Biochemist: The target is the DUF3791 domain-containing protein from Clostridia, and the binder is an antibody Fv with a heavy and a light chain. Every structure and ranking here is computed, not measured, so any predicted effect on binding may turn out to be mistaken. Residues are numbered sequentially along each chain.
Target sequence: MINEKEMDFVVYCVENLANYINEDSVKVFDLLDENELIEGYILKFYDILHTQGKVWIVEDLVEQLEKSGCDEYVSK
Starting heavy and light chains: VH: EVQLVQSGAEVKKPGESLKISCKGSGYTFTNHGIGWVRQMPGKGLEWMGVIFPLISTTRYSPSFQGQVTISADKSISTAYLQWSSLKASDTAMYYCARLRYDDDEIGEGILFDVWGKGTTVTVSS VL: QSVLTQPPSASGTPGQRVTISCSGSSSNIGSNYVYWYQQLPGTAPKLFIYRNNKRPSGVPDRFSGSKSGTSASLAISGLRSEDEADYYCAADDDDGPQGVFGTGTKVTVL

Co-folded model of the target and the binder:
């Protein structure tokens, strides 16, 4: 049910966040997925989020992870 | 039709507070970001910051971080720009503008497709 | 801190072609789409060019945009008196806050 544009955006979010926190992309995907941020945030709000630039979405995802109690994983 | 209706002109003195508004109509307000742009008399456009009301995310230009507050009230489809203590240098035109919706492209955070008419703020002793 | 640099003015006679340059860096124009806004005197800006070279509905085809490297250009062919306005380029910046505007160019029709 996820189209190509939505999948590209998930990859975009994961790759840019991984670069920001200096972590492996697979581990970043798992971290986001474990906190229900892949389907429950990134995909749920795709129509809105995909218009944001790189700095915006990365800072926003860090904030979402901090709200989930993942502060130690997202410190740069 | 899609419109951003801004509050009226303001004449203030230094030290006073101010909150100006930008009401969206003709579209689903929470589906778009709203940016604020300053234009000082005779000067160019300055990106101040943007709010995304649905997800409650706000970002500021470094020049404006801590100088203004950008907020929104989703229940009345309105974004706000406010100062706790105005300075004479805040005298300017302030525009709100909508980030485009329905675009398939990723990462277009300055594509403003609809603009308000602006709010003139004059701060003088 | 980032800014896109434009000449402060440009001019032409009716019917001429006028071009406006916009100079940036690898983090903005070099990596991102360029947008152009027209601001007629006393009015709000209006989107004239998006994604380097596309025109929204209602913008005449005598307006065209291009991008090369870290620079962009707006061309107005067949210049008309109603084209007298300020023109701003804009782009996202990968290293900074979301967007940056250019310094603006006042186009005068002689």
């Amino acid at each position: 049910m996820i189209n190509e544009k939505e999948m590209d955006f998930v990859v975009y979010c994961v790759e840019n966040l991984a670069n920001y926190i200096n972590e492996d992309s697979v581990k970043v995907f798992d971290l986001l997925d474990e906190n229900e941020l892949i389907e429950g945030y990134i995909l749920k709000f795709y129509d809105i989020l995909h218009t944001q630039g790189k700095v915006w979405i990365v800072e926003d995802l860090v904030e979402q992870l901090e709200k989930s109690g993942c502060d130690e994983y997202v410190s740069k | 039709e899609v419109q951003l209706v801004q509050s009226g002109a303001e004449v203030k003195k230094p030290g006073e507070s101010l909150k100006i508004s930008c009401k969206g109509s003709g579209y689903t307000f929470t589906n778009h970001g709203i940016g604020w742009v300053r234009q000082m008399p005779g000067k160019g456009l300055e990106w101040m910051g943007v709010i995304f009301p649905l997800i409650s995310t706000t970002r500021y230009s470094p020049s404006f971080q801590g100088q203004v507050t950008i907020s929104a009230d989703k229940s009345i489809s309105t974004a706000y720009l406010q100062w706790s203590s105005l300075k004479a240098s805040d005298t300017a035109m302030y525009y709100c503008a909508r980030l485009r919706y329905d675009d398939d492209e990723i990462g277009e955070g300055i594509l403003f497709d609809v603009w308000g008419k602006g709010t003139t703020v004059t701060v003088s002793s | 801190q980032s800014v896109l640099t434009q000449p402060p003015s440009a001019s032409g006679t009716p019917g001429q072609r006028v071009t406006i340059s916009c100079s940036g860096s690898s983090s903005n124009i070099g990596s991102n789409y360029v947008y152009w806004y027209q601001q007629l005197p006393g009015t709000a800006p209006k989107l004239f060019i998006y994604r380097n070279n596309k025109r929204p509905s209602g913008v005449p085809d005598r307006f065209s945009g291009s991008k090369s490297g870290t620079s962009a250009s707006l061309a107005i062919s067949g210049l008309r008196s109603e084209d007298e306005a300020d023109y701003y380029c804009a782009a996202d910046d990968d290293d900074g806050p979301q967007g940056v505007f250019g310094t603006g160019t006042k186009v005068t029709v002689l």

Biochemist: The first mutant has three heavy-chain substitutions: I to V at position 55 and R to K at position 59, both in the H2 loop, and R to L at position 100 in H3. How does it rank?

Structural biologist: It ranks lower than the starting design, which stays the incumbent. Before the change, heavy I55 packs on target Y41 and F45, and heavy R59 lies on W56 and forms a salt bridge with E63. Heavy R100 only comes near T51. The mutant's modelled placement is too uncertain to compare contacts. Valine fills less space than isoleucine, which may weaken the hold on Y41 and F45, but the three changes can't be separated.

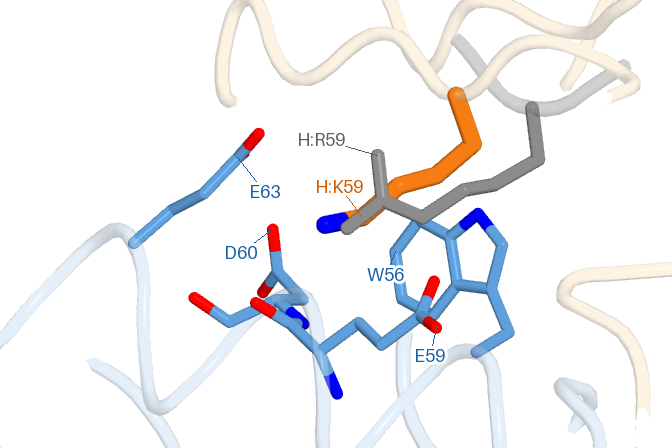
Heavy R to K at position 59, with target residues W56, E59, D60 and E63; the old side chain is gray, the new one orange and the target blue. Here and below, any dashes link polar atoms that lie close in one sampled model; the text goes by what most predictions agree on, which may be fewer bonds.

Biochemist: Next, two heavy-chain substitutions: F to L at position 52 in H2, and Y to K at position 101 in H3.

Structural biologist: This mutant ranks higher and becomes the incumbent. Heavy F52 touches only target I48, whereas L52 reaches I48, Q52 and W56. At position 101, tyrosine's hydrogen bond to D47 goes, but lysine still packs on that residue. Heavy G107 also gains a backbone hydrogen bond with Q52. A positive lysine beside the negative D47 is a plausible benefit, though the pair was only tested together.

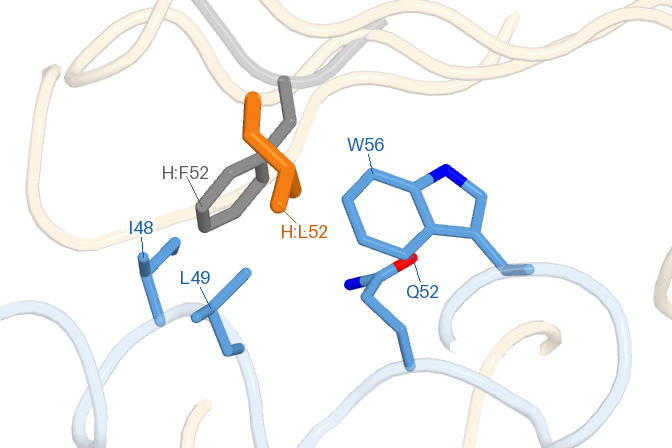
Heavy F to L at position 52, with target residues I48, L49, Q52 and W56.

Biochemist: Now take heavy T to D at position 57 in H2, heavy E to S at position 108 in H3, and light Q to I at position 98 in L3.

Structural biologist: It comes out level, so the incumbent stays. Heavy D57 keeps T57's packing on target W56 and adds a hydrogen bond to Y41, but sits near D60 and E63, which are also negative. Heavy S108 keeps its backbone bond with T51, and light I98 adds V55 to Q98's contact with W56. Heavy K101 now packs on H50, while G107 and G109 lose backbone bonds with Q52 and T51. Gains and losses may simply cancel.

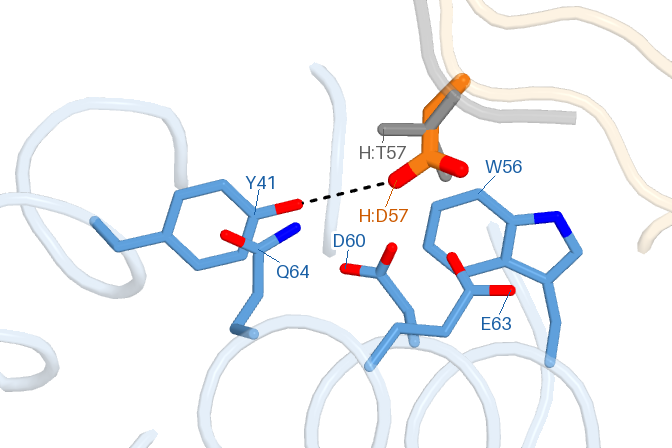
Heavy T to D at position 57, with target residues Y41, W56, D60, E63 and Q64.

Biochemist: What about heavy I to P at position 55, with light D to G at position 93 and light D to Y at position 94?

Structural biologist: That one ranks lower, and the incumbent holds. The contacts look no poorer: heavy P55 keeps Y41 and F45 and adds L49, and heavy T57 gains a hydrogen bond to D60. Light position 93 stays at the fringe near V55. Light Y94 still packs on K54 and also reaches N19. What disappears is the negative charge of light D94 beside the positive K54, which may be part of the cost.

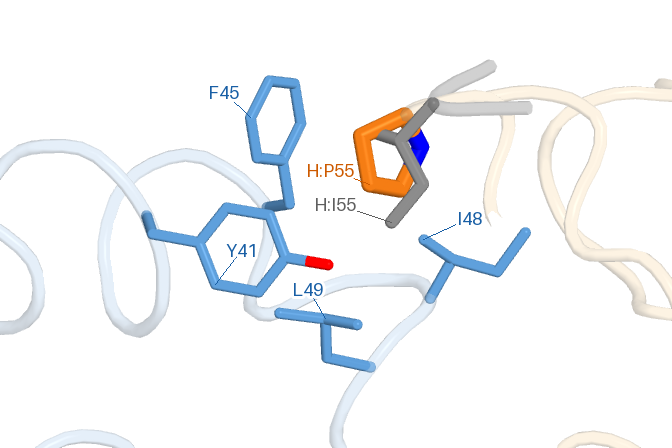
Heavy I to P at position 55, with target residues Y41, F45, I48 and L49.

Biochemist: The next mutant combines heavy L to M at position 52, heavy T to D at position 57, and light D to E at position 95.

Structural biologist: It ranks lower and is set aside. Heavy M52 touches the same target residues as L52: I48, Q52 and W56. Heavy D57 again bonds to Y41 and packs on W56, close to the acids D60 and E63. Light position 95 remains at the edge, near V55. Heavy R59 loses its packing on E59 and a hydrogen bond to that residue's backbone. The contacts don't settle the cause, and D57 was also present in a mutant that held level.

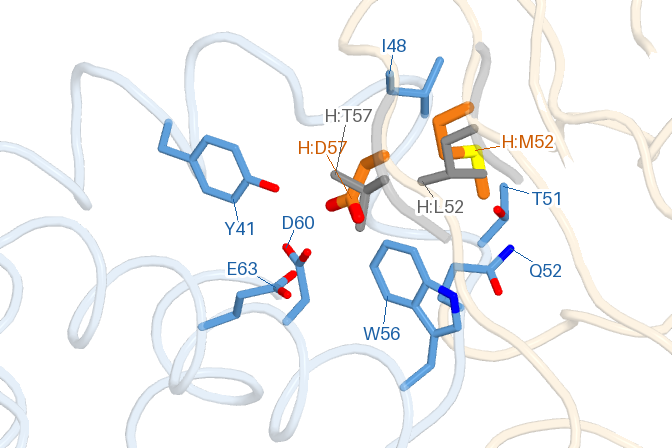
Heavy L to M at position 52 and T to D at position 57, with target residues Y41, I48, T51, Q52, W56, D60 and E63.

Biochemist: Consider three more heavy-chain substitutions: G to Q at position 33 in H1, T to V at position 57, and G to A at position 107 in H3.

Structural biologist: This mutant ranks far lower, and the incumbent is unchanged. In the incumbent, heavy G33 sits near target I48, T57 packs on W56, and G107 makes backbone hydrogen bonds with H50 and Q52. The mutant has no dependable modelled placement, so its new contacts can't be read. One inference is that a side chain at position 107 crowds a spot where the backbone lies against the target.

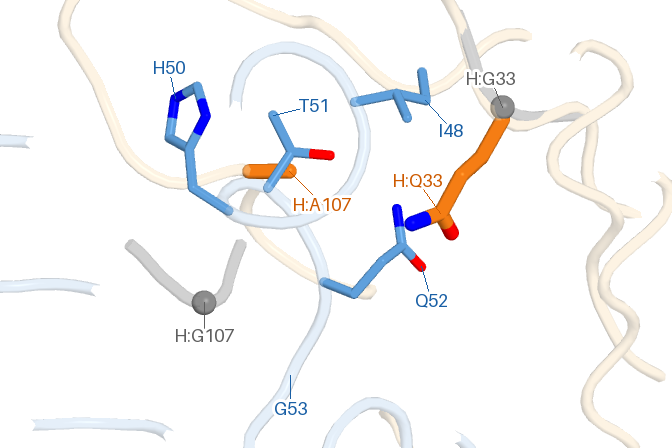
Heavy G to Q at position 33 and G to A at position 107, laid onto the earlier design's pose, with target residues I48, H50, T51, Q52 and G53.

Biochemist: How do heavy E to V at position 105, light G to E at position 96 and light Q to R at position 98 fare together?

Structural biologist: They make no real difference to the ranking, so nothing is carried forward. Heavy position 105 stays loosely near target H50, and light 96 near V55. Light Q98 packs on W56, but R98 finds no lasting partner. Light P97 picks up V55, while heavy G107 loses its backbone bond with Q52. These side chains probably lie where the interface is loose enough to absorb change.

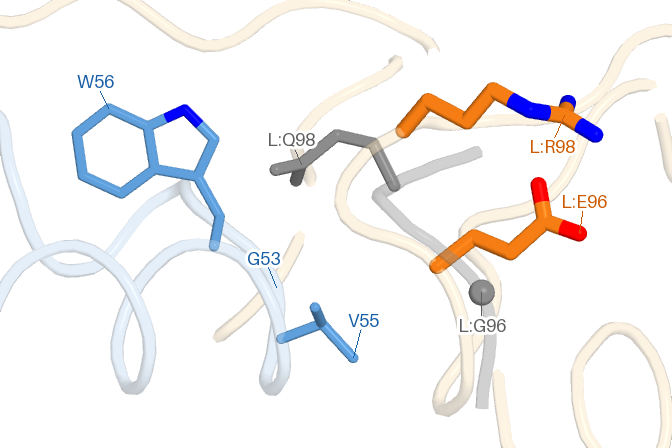
Light G to E at position 96 and Q to R at position 98, with target residues G53, V55 and W56.

Biochemist: And heavy N to K at position 31 in H1, with light G to V at position 96?

Structural biologist: Another tie; the incumbent stays. Heavy K31 is as marginal beside target I48 as N31 was, and light V96 is no closer to V55 than glycine. Elsewhere, heavy V50 packs on W56 and light P97 on V55 and W56, but light Q98 leaves W56 and heavy G107 again loses its bond with Q52. Neither new side chain makes a firm contact, which fits the flat result.

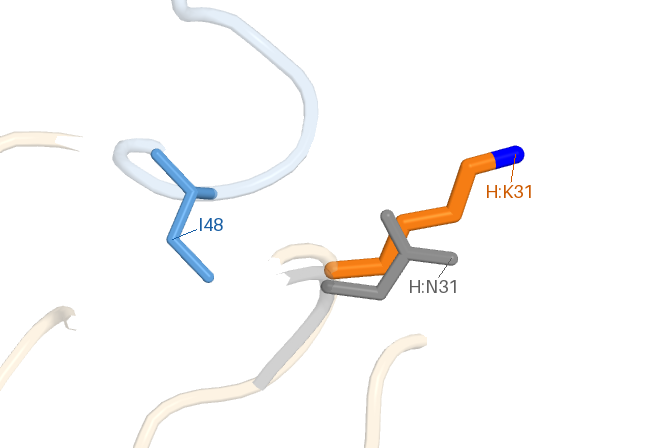
Heavy N to K at position 31, with target residue I48.

Biochemist: Next come heavy I to T at position 55, light D to N at position 94, and light P to R at position 97.

Structural biologist: The ranking drops sharply, and the incumbent remains. It has heavy I55 on target Y41 and F45, light D94 on K54, and light P97 close to V55 and W56. No reliable placement emerges for the mutant. Threonine is smaller and more polar than isoleucine, a likely poor match for Y41 and F45, but the other two changes may matter as much.

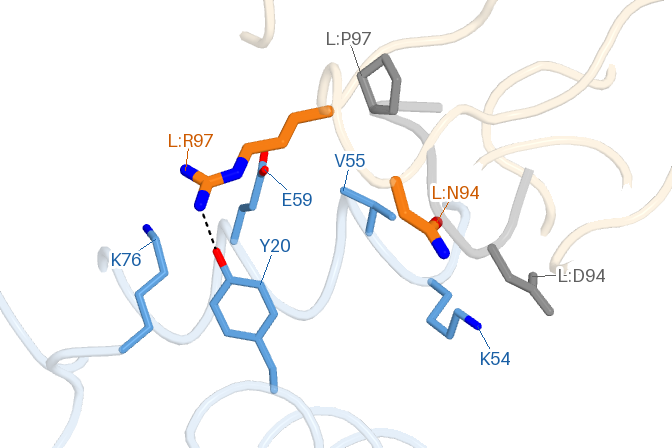
Light D to N at position 94 and P to R at position 97, with target residues Y20, K54, V55, E59 and K76.

Biochemist: Then there is heavy E to N at position 105, heavy G to T at position 107, and light Q to V at position 98.

Structural biologist: It ranks lower despite several new hydrogen bonds, so the incumbent stays. Heavy N105 bonds to target Y46 and the backbone of K5, and packs on K5. Heavy T107 bonds to Y12 and the backbone of Q52, and packs on H50, Q52 and G53. Heavy D103 gains a backbone bond to K5. Against that, heavy I106 loses F9 and Y12, heavy G109 loses its backbone bond with T51, and light V98 has no steady contact. The lost hydrophobic packing of I106 probably outweighs the polar gains.

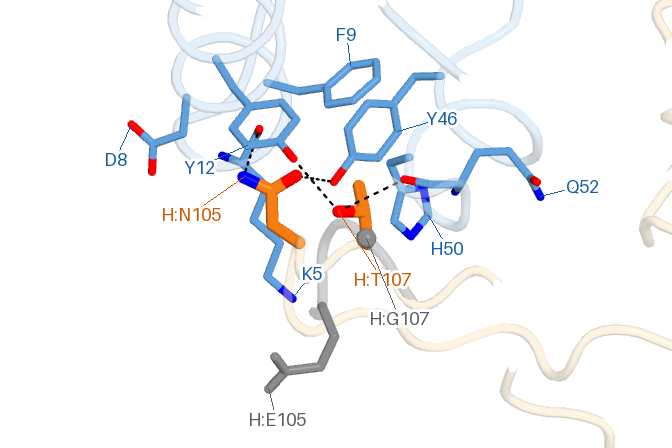
Heavy E to N at position 105 and G to T at position 107, with target residues K5, D8, F9, Y12, Y46, H50 and Q52.

Biochemist: Now heavy T to D at position 57, D to E at position 103, and I to W at position 110, the last two in H3.

Structural biologist: This mutant ranks higher and replaces the incumbent. Heavy D57 bonds to target W56 and packs on it, still near D60 and E63. Heavy E103 keeps the same loose neighbors as D103: K5, Y46 and H50. Heavy I110 had no steady contact, but W110 packs on W56. Heavy V50 also reaches W56 and K101 reaches H50, while R59 loses its bond to the E59 backbone and G107 its bond with Q52. Added aromatic contact with W56 may help, but no single change can claim the gain.

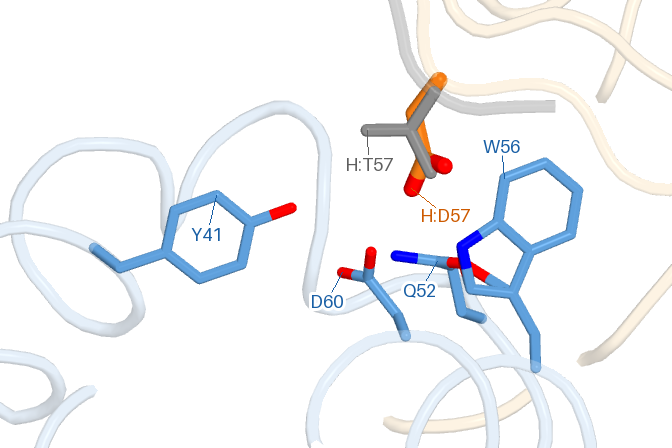
Heavy T to D at position 57, with target residues Y41, Q52, W56 and D60.

Biochemist: From that incumbent, try heavy G to I at position 33, L to F at position 52, and I to L at position 106.

Structural biologist: This is predicted to diminish binding strongly, and it goes no further. Heavy I33 gains target I48, Q52 and W56. Heavy F52 keeps I48 but trades Q52 and W56 for F45 and L49. Heavy L106 holds F9 and Y12, swapping D8 for H50. R59 regains its bond to the E59 backbone, but D57 no longer packs on W56, and K101 loses both H50 and its salt bridge with D47. Losing that pairing of opposite charges may explain part of the fall.

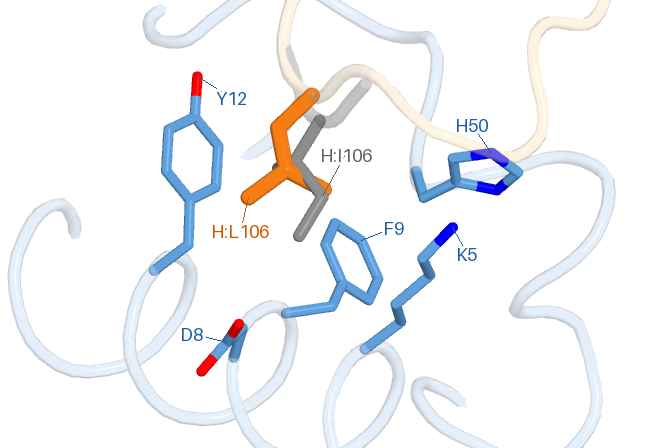
Heavy I to L at position 106, with target residues K5, D8, F9, Y12 and H50.

Biochemist: What follows from heavy T to I at position 58, E to V at position 105, and W to D at position 110?

Structural biologist: The mutant is predicted to boost binding and becomes the incumbent. Heavy D110 gives up W110's packing on target W56 for a hydrogen bond to Q52. Heavy I58 comes only loosely near W56, and V105 stays at the margin by H50 and T51. These contacts don't make clear why it ranks higher.

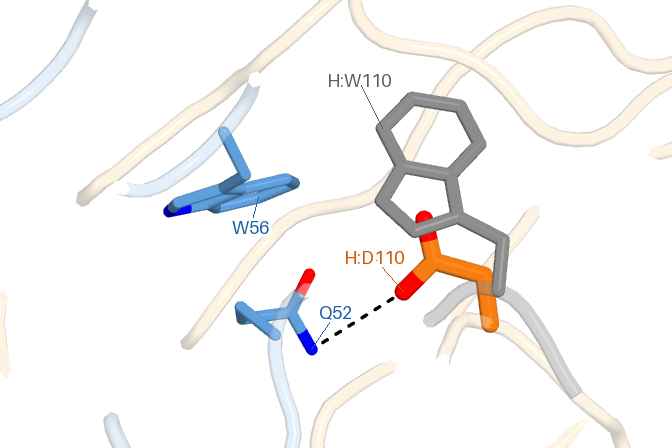
Heavy W to D at position 110, with target residues Q52 and W56.

Biochemist: Next, heavy N to G at position 31, R to A at position 100, and I to Y at position 106.

Structural biologist: It ranks far lower, leaving the incumbent in place. Heavy Y106 keeps target D8, F9 and Y12, adds Y46 and H50, and bonds to the K5 backbone. Positions 31 and 100 stay marginal, near D47 and I48 and near T51 respectively. Heavy L52 gains Q52 and light D94 gains V55, but heavy R59 leaves D60 and D110 loses its bond to Q52. Tyrosine is larger and more polar than isoleucine, so it may fit this largely hydrophobic spot less well despite touching more.

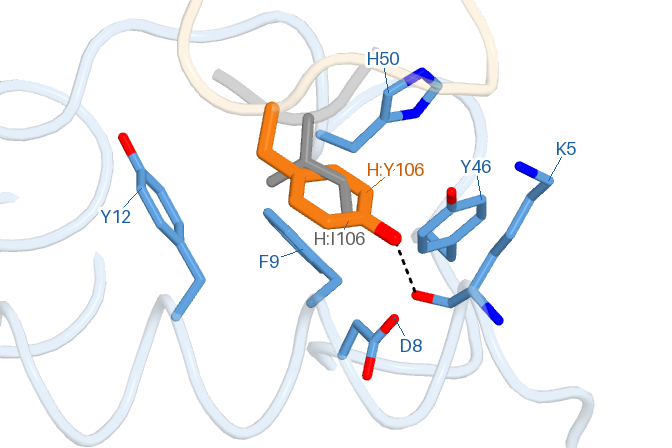
Heavy I to Y at position 106, with target residues K5, D8, F9, Y12, Y46 and H50.

Biochemist: How about heavy L to Y at position 52, K to Y at position 101, and E to D at position 103?

Structural biologist: Again the ranking falls a long way, and the incumbent stands. Heavy Y52 keeps target I48 and W56 and adds Q52. Heavy Y101 still packs on D47 but loses K101's salt bridge there, along with H50 and T51. Heavy D103 makes a backbone bond to H50, where E103 had sat near the like-charged D47. Heavy V50 leaves W56, and the D57 bond to W56 and D110 bond to Q52 both vanish. Tyrosine can't supply the positive charge that lysine offers D47, a likely part of the loss.

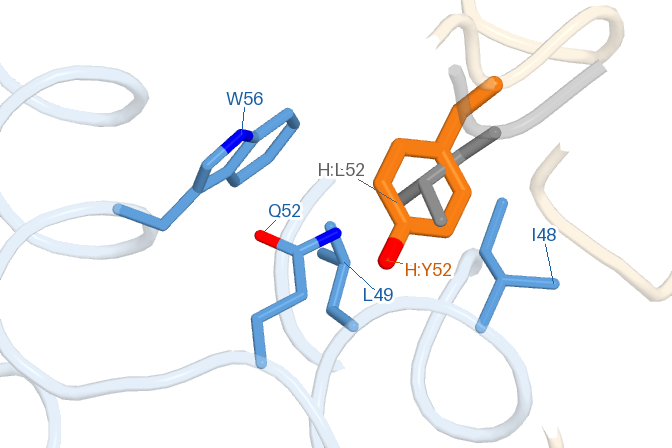
Heavy L to Y at position 52, with target residues I48, L49, Q52 and W56.

Biochemist: And heavy K to R at position 101, heavy G to N at position 107, with light G to D at position 96?

Structural biologist: This mutant also ranks far lower, so the incumbent is kept. Heavy R101 preserves the salt bridge with target D47 but loses H50 and T51. Heavy N107 keeps its backbone bond with H50, packs on Y12 and G53, and bonds to Y12 and the K54 backbone. Light D96 is still only near V55. Heavy L52 gains Q52, while V50, D57 and D110 lose the same contacts as in the previous mutant. Asparagine's extra bulk at 107 may disturb the fit, and a positive charge at 101 is evidently not enough by itself.

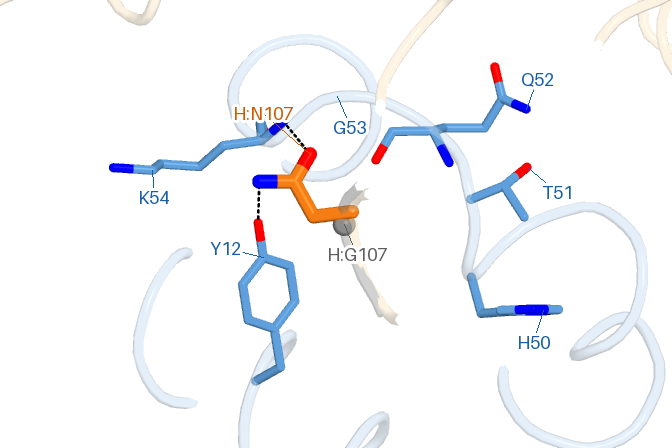
Heavy G to N at position 107, with target residues Y12, H50, T51, Q52, G53 and K54.

Biochemist: Which design is best overall, then?

Structural biologist: The one carrying heavy L52, D57, I58, K101, E103, V105 and D110, with the light chain unchanged. It ranks far higher than the starting design.
Best design, heavy and light chains: VH: EVQLVQSGAEVKKPGESLKISCKGSGYTFTNHGIGWVRQMPGKGLEWMGVILPLISDIRYSPSFQGQVTISADKSISTAYLQWSSLKASDTAMYYCARLRKDEDVIGEGDLFDVWGKGTTVTVSS VL: QSVLTQPPSASGTPGQRVTISCSGSSSNIGSNYVYWYQQLPGTAPKLFIYRNNKRPSGVPDRFSGSKSGTSASLAISGLRSEDEADYYCAADDDDGPQGVFGTGTKVTVL

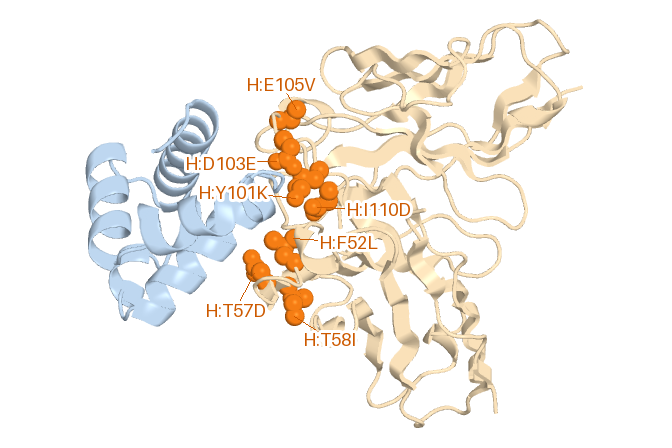
The whole final complex, with the target pale blue, the binder pale orange, and the side chains that differ from the start as orange spheres.

Biochemist: So what does this target want from a binder?

Structural biologist: The predictions favor a heavy chain that does most of the work. In H2, they favor leucine at 52 against target I48 and W56, and isoleucine at 55 against Y41, F45 and L49. Every replacement of either ranks lower, though always alongside other changes. Arginine at 59 suits W56 and the acids D60 and E63; lysine there appeared only in a lower-ranked mutant. Aspartate at 57 is usable but context-dependent: it appears in mutants that rank level, lower and higher.

Biochemist: And in H3?

Structural biologist: Lysine at 101 pairs with target D47 and packs on H50 and T51. Isoleucine at 106 fills the patch formed by D8, F9 and Y12, where leucine and tyrosine both appear in much lower-ranked mutants. Glycine at 107 is best left alone, since alanine, threonine and asparagine all coincide with lower ranks. Position 110 accepts either tryptophan, packing on W56, or aspartate, bonding to Q52.

Biochemist: Where is there freedom, and what should be avoided?

Structural biologist: Light 96 and 98 tolerate some changes, but not every combination. Keeping light D94 near target K54 looks prudent, as both mutants without it rank lower. Above all, avoid judging by contact count: several mutants gain hydrogen bonds or packing and still rank lower. Because the substitutions were tested in groups, each of these preferences is a lead to test singly, not a settled rule.